# Substitutions in a minibinder against a Chitinophaga DUF5071 protein

The target was a DUF5071 domain-containing protein from Chitinophaga.

Target sequence: MKYPPFVPAHKSDEEAIKLLRKTEWSKARPYAMALLEWLQDINSPHFNPIYNYLMPYIHELGAEFCEVFRSDDNIWKTNCIYLLEKARAPLSDTNLLALLMRIATDPTPGEICDDTAQAARELAEEWNLL

Starting binder: GFSPEEREVLRDIVRRYRESDHGDESDISFANRILEARIAEARDVLGDEELAAALRHLYFKVLKFYILNDGNLIPHLEEALAQ

This is the structural model for those sequences.
């Protein structure tokens, strides 16, 4: 898989982050999923810069968040739920809303253990879905 | 908000952070490393599943706090703990 230079290739890739900050959203948009994958580990040095870069565009990423919520990475789901909460911009994507409500009301044991269920319930309440 | 018990754990993390040389380690990575060690101790050494679960919950509360405050964990924790 081939990525442009503004998508970090590894944890030491500071040059990718410098380029990302200067990259127009239209160029970065096709790689939003690859950027979201860097939000799996809060201990990564790329977490905060990528999080900040994506924040203005969260409203466009419903399909990508659906992919996150379908994954088995509960910590990644929790991180992304907090990102959605910070954005203060409820999404209307019906698939996303259904996935969020499933986590909030019928969580797996892992989703409970990794606070994914609690995060989803709090976000659903903020979005007036509960 | 943080409970009195959680505040004591967070004060210890802040103190340890201010007393050590971090090199390139971020404040969130430092805090998580301390919390992970405490969780492992509670579970594996003390056999205290209730404490381990409470510390794991605090781990995620710290993560949420970090994200909602745009990073800079330690200064924001100091401000919150002063209240």
């Amino acid at each position: 898989m081939k990525y442009p230079p503004f998508v970090p290739a590894h944890k030491s890739d500071e040059e990718a982050i410098k380029l990302l900050r200067k990259t127009e959203w239209s160029k970065a948009r096709p790689y939003a999923m690859a950027l979201l994958e860097w939000l799996q580990d809060i201990n990564s040095p790329h977490f905060n810069p990528i999080y900040n870069y994506l924040m203005p565009y969260i409203h466009e990423l419903g399909a990508e968040f659906c992919e996150v919520f379908r994954s088995d990475d509960n910590i990644w789901k929790t991180n992304c739920i907090y990102l959605l909460e910070k954005a203060r911009a409820p999404l209307s994507d019906t698939n996303l809303l259904a996935l969020l409500m499933r986590i909030a009301t019928d969580p797996t044991p892992g989703e409970i253990c990794d606070d994914t269920a609690q995060a989803a319930r709090e976000l659903a309440e903020e979005w007036n879905l509960l | 908000g943080f409970s009195p018990e959680e505040r004591e754990v967070l004060r210890d993390i802040v103190r340890r952070y201010r007393e050590s040389d971090h090199g390139d380690e971020s404040d969130i990575s430092f805090a998580n490393r301390i919390l992970e060690a405490r969780i492992a101790e509670a579970r594996d050494v003390l056999g205290d599943e209730e404490l381990a679960a409470a510390l794991r919950h605090l781990y995620f509360k710290v993560l949420k706090f970090y994200i909602l405050n745009d990073g800079n964990l330690i200064p924001h924790l100091e401000e919150a703990l002063a209240q």

All structures and changes in binding described here were computed, and none was measured.

## The binder's contacts near target E85 and K86

The first variant combined D27->E in binder helix 2 with D70->N in the loop after helix 3, and the calculation strongly disfavored it. D27 had no steady partner, while D70 had formed a salt bridge with target K86. Neutralizing that carboxylate may have mattered, but no reliable pose emerged to show it.

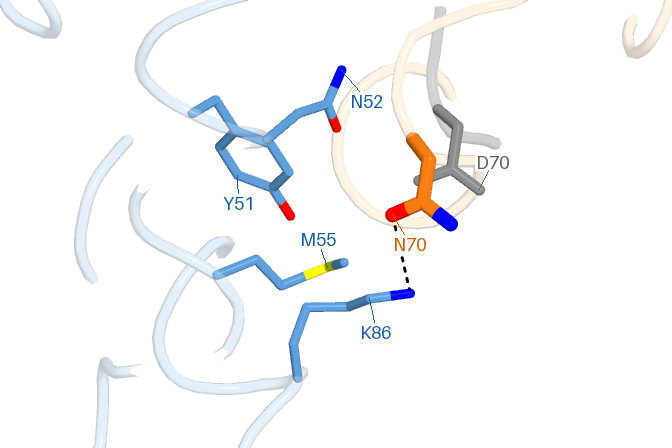
D70->N near target Y51, N52 and K86, with the old side chain gray, the new one orange and target residues blue. Only one of the repeated predictions is pictured each time, with dashes for its possible hydrogen bonds; the text follows the consensus of the predictions, so the two can differ.

N32->L in helix 2 with K64->L in helix 3 gave a predicted loss. The binder gave up N32's hydrogen bond to target N43 and K64's salt bridges to target E85 and E122, none of which a leucine side chain can make. It adopted a different pose, with L64 against target T94, L97 and M101.

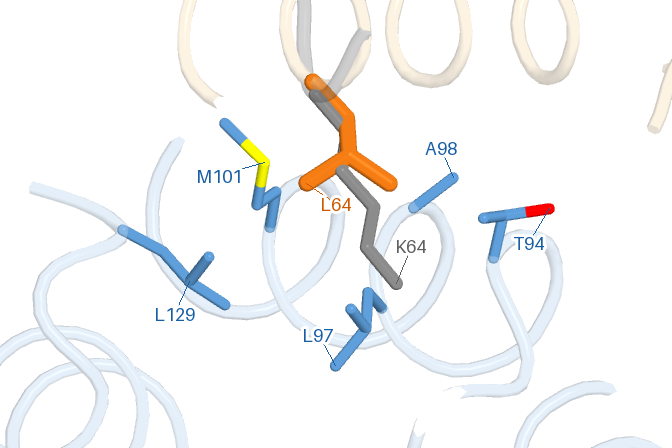
K64->L near target T94, L97 and M101, with the old binder laid onto the new pose.

E49->P and K64->R, both in helix 3, were favored and carried forward as the new incumbent. Position 49 had no lasting target contact before or after. R64 still lay against target Y82 and paired with E85, though no longer with E122. These contacts did not explain the gain, and neither substitution could be credited alone.

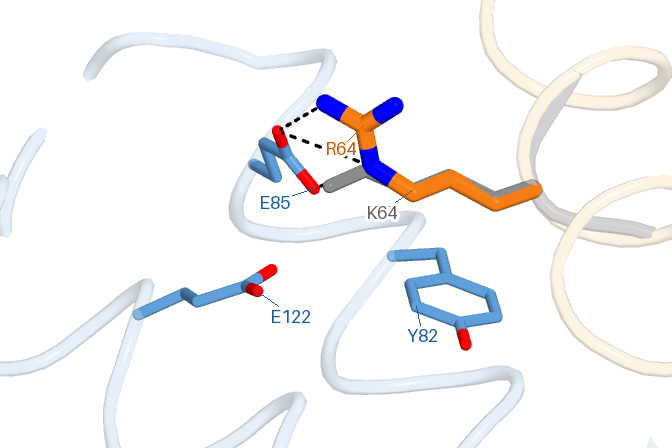
K64->R beside target Y82, E85 and E122.

## Helices 2 and 3 along the target surface

A large predicted loss followed H57->Y, R64->F and L68->H in helix 3. In the incumbent, H57 hydrogen-bonded to target D115, R64 paired with target E85, and L68 rested on target E85 and K86. The variant could not be placed reliably, perhaps partly because phenylalanine offered the glutamate no countercharge.

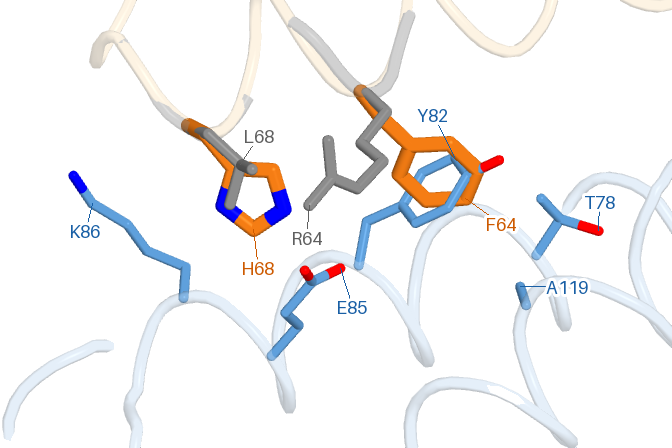
R64->F and L68->H near target Y82, E85 and K86, laid onto the incumbent's pose.

I28->L and S29->R in helix 2, together with R64->E, were expected to hurt badly. Binder I28 and S29 had touched the target loop at I42 and N43, respectively. No convincing complex was found. Repulsion between the new glutamate and target E85 was one plausible cause, and crowding at the loop was another.

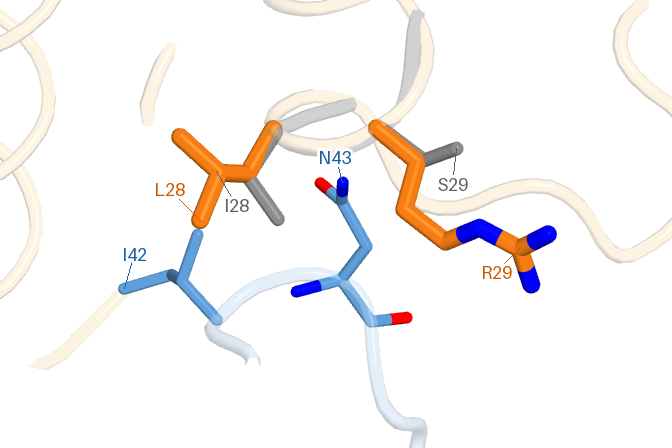
S29->R and I28->L near target I42 and N43, laid onto the incumbent's pose.

The calculation also strongly disfavored I67->K with L68->K, late in helix 3, and left the pose uncertain. I67 had nestled among target F47, Y51 and Y82, where burying a charge would probably be costly. The second lysine may have repelled target K86, which L68 had leaned against.

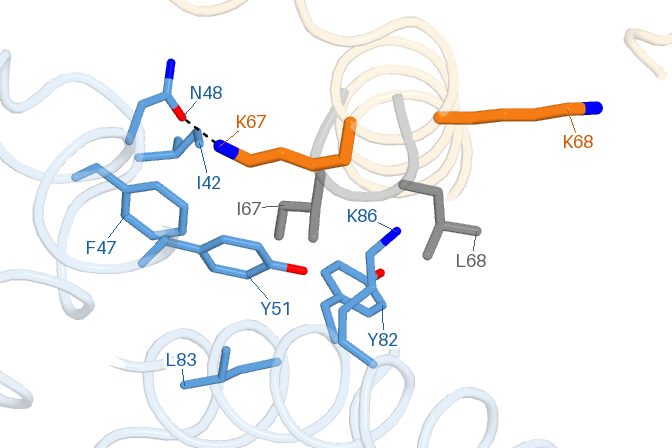
I67->K and L68->K near target F47, Y51, Y82 and K86.

F60->Y with R64->M, midway along helix 3, was expected to hurt. F60 had sat against target I75, T78, D114 and D115. In a shifted pose, Y60 hydrogen-bonded to target N79, and M64 met target F47, N79 and Y82 without the old salt bridge. New contacts appeared elsewhere, but apparently did not make up for those lost by binder I28, N32 and R56.

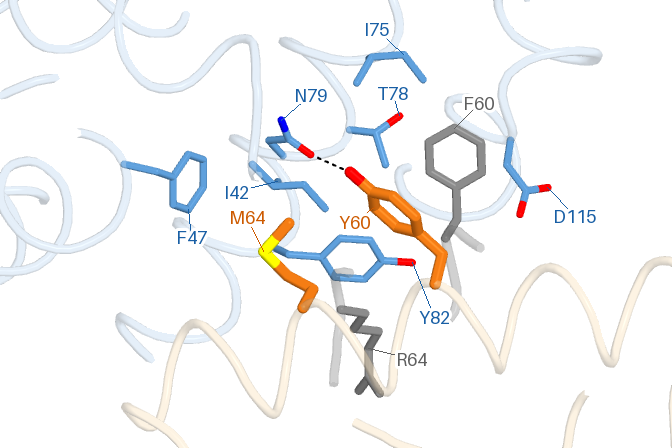
F60->Y and R64->M near target F47, T78, N79 and Y82.

At the same positions, F60->T and R64->K produced a large predicted loss, with no dependable pose. Lysine had supported a defined complex in the starting design, so suspicion fell more on threonine, which is too small to cover the same surface as a phenyl ring.

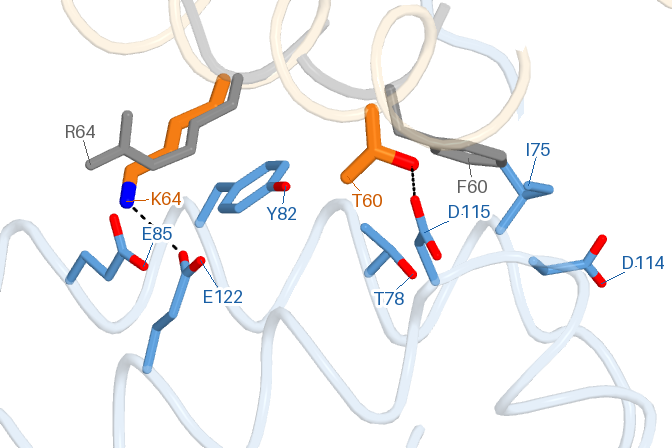
F60->T and R64->K near target I75, T78, Y82 and E85.

## The ends of the helix 3 contact strip

R56->M, Y66->S and L68->Y were heavily disfavored. R56 had hydrogen-bonded to the backbone of target C113 and formed a salt bridge with D114, while Y66 had lain against target I42 and N48. Methionine lacks arginine's charge and donors, and serine lacks tyrosine's bulk, but the unresolved pose left each substitution's share unclear.

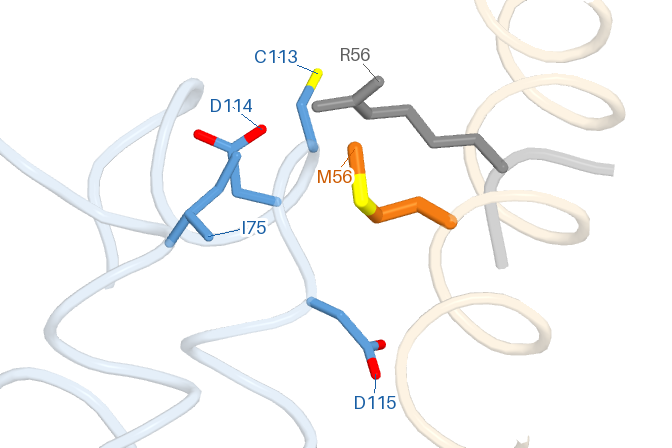
R56->M near target C113, D114 and D115.

For Y66->F with D70->L, the predicted loss was again large. Phenylalanine kept the ring but dropped the hydroxyl, and leucine removed the loop's polar partner for target K86. Either could have contributed to the lack of a well-defined complex.

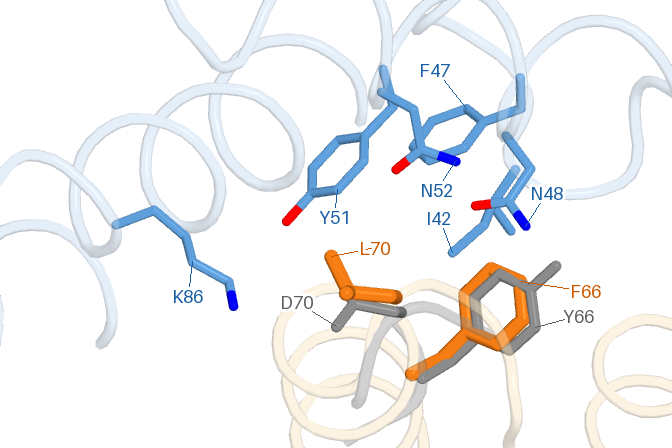
Y66->F and D70->L near target I42, N48 and K86.

R56->W with the loop substitution G71->R was expected to hurt greatly, and yielded no trustworthy pose. Tryptophan could not replace the salt bridge to target D114. G71 had only grazed target N48, although arginine there might have restricted the loop's shape.

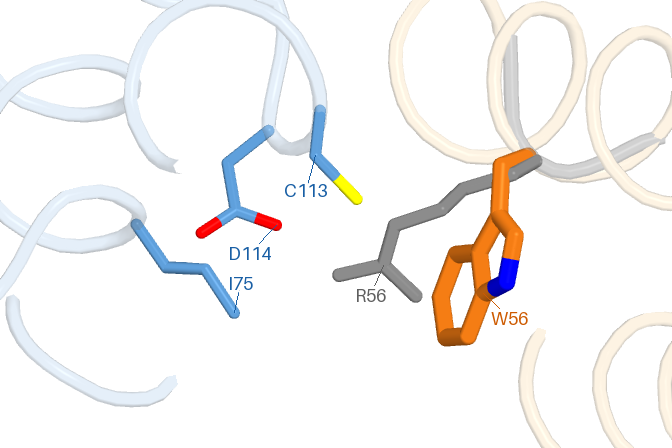
R56->W near target I75, C113 and D114, laid onto the incumbent's pose.

## Around target I42, Y82 and K86

I28->F, H57->F and L68->V brought a large predicted loss and no clear binding mode. F57 could not keep histidine's hydrogen bond to target D115. The bulkier F28 may have fitted target I42 poorly, and the shorter V68 may have fallen short of target K86.

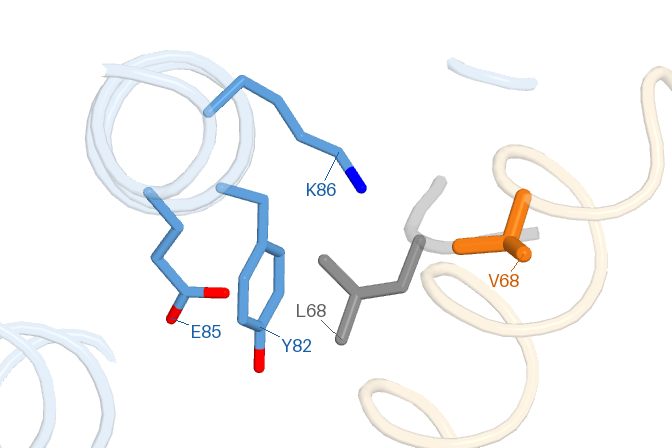
L68->V near target Y82, E85 and K86.

L63->G with R64->Q was strongly disfavored. L63 had contacted target I42 and Y82 from helix 3. Glycine removed that side chain and may have loosened the helix, while glutamine removed the charge facing target E85. The binder's placement remained uncertain.

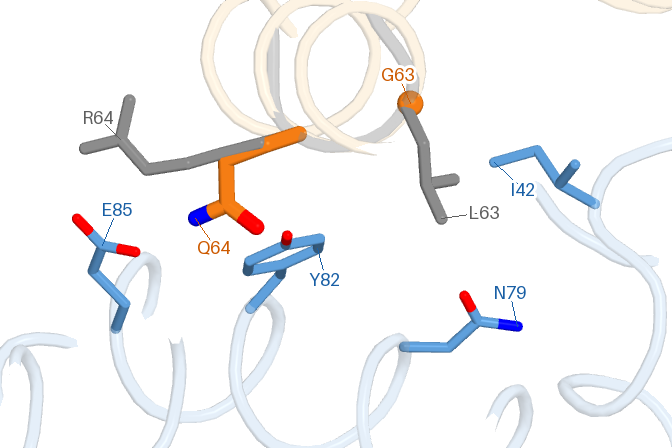
R64->Q and L63->G near target I42, Y82 and E85, laid onto the incumbent's pose.

D27->E, L63->N and D70->N gave a large predicted gain, and all three entered the incumbent. E27 had no steady target contact, N63 touched target I42 but no longer Y82, and N70 held target K86 by a hydrogen bond in place of the salt bridge. The backbone of binder F60 gained a hydrogen bond to target Y82, and target E85 now lay against binder R64 instead of L68.

Two of these substitutions had been strongly disfavored as a pair in the first variant, so context mattered. N63 may have given target Y82 room to settle against the helix, but binder P49 and R64 had also been absent from that earlier variant.

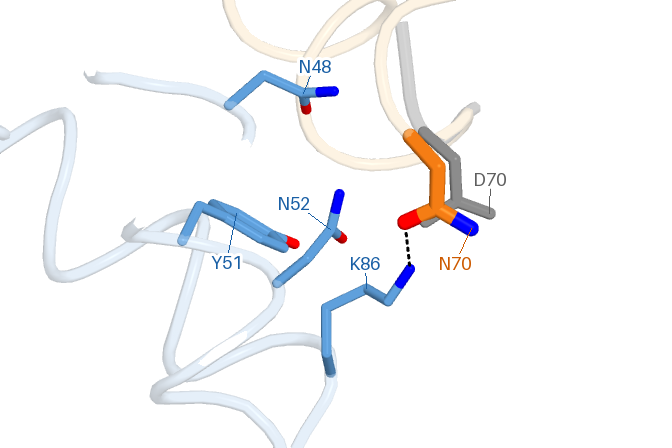
D70->N near target N48, Y51, N52 and K86.

Against this incumbent, R64->K with L68->P was expected to hurt. K64 paired with both target E85 and E122, but P68 lost leucine's side-chain contact and backbone hydrogen bond with target K86. Hydrogen bonds from binder I67 to target Y51 and from binder N70 to target K86 also vanished, suggesting that proline distorted the end of the helix.

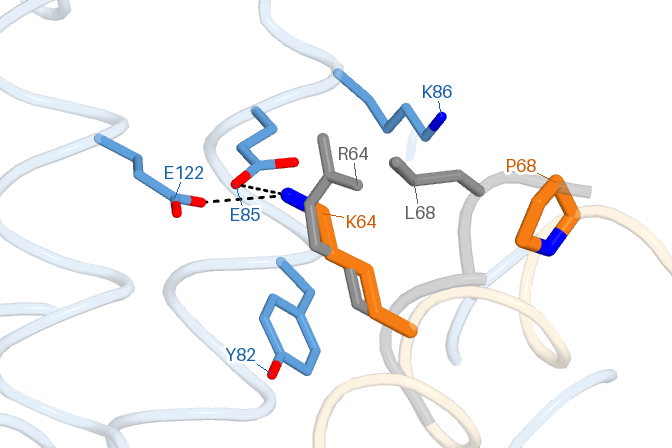
R64->K and L68->P near target Y82, E85, K86 and E122.

The calculation strongly disfavored F60->R with L68->F. F68 kept the contacts with target K86 and added E85. R60 left target I75 and reached E122 for a salt bridge, while binder R56 lost its hold on target C113 and D114. The new ion pair apparently did not compensate.

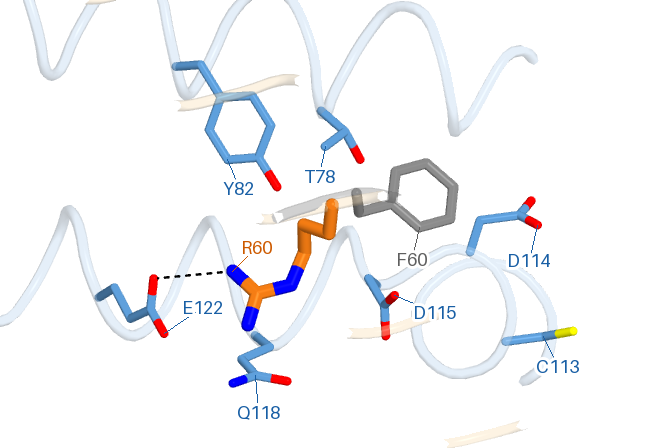
F60->R near target Y82, D115, Q118 and E122.

## The interface as a whole

The best design carried D27->E, E49->P, L63->N, K64->R and D70->N, and showed a large predicted gain over the start, with a confidently modelled interface.

Final binder: GFSPEEREVLRDIVRRYRESDHGDESEISFANRILEARIAEARDVLGDPELAAALRHLYFKVNRFYILNNGNLIPHLEEALAQ

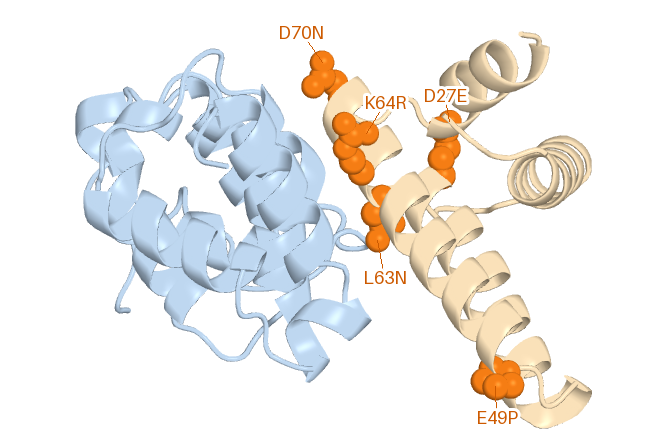
The final complex, with the target pale blue, the binder pale orange and side chains that differ from the start as orange spheres.

Every variant changed several residues, so preferences at single positions remained inferences. The predictions favored a helix 3 with hydrophobic anchors: F60 against target I75, Y66 against target I42, I67 among the target's aromatic rings, and L68 against target K86. Binder I28, S29 and N32 in helix 2 covered the target's I42 and N43 loop.

Around those anchors, the predictions favored matched polar partners: R56 for target C113 and D114, H57 for target D115, and R64 for target E85. Asparagines at binder 63 and 70 were favored within the final combination. The changes to avoid, judging from the disfavored variants, were charges at the hydrophobic anchors, nonpolar replacements for the polar partners, and glycine or proline within the contacting stretch of helix 3.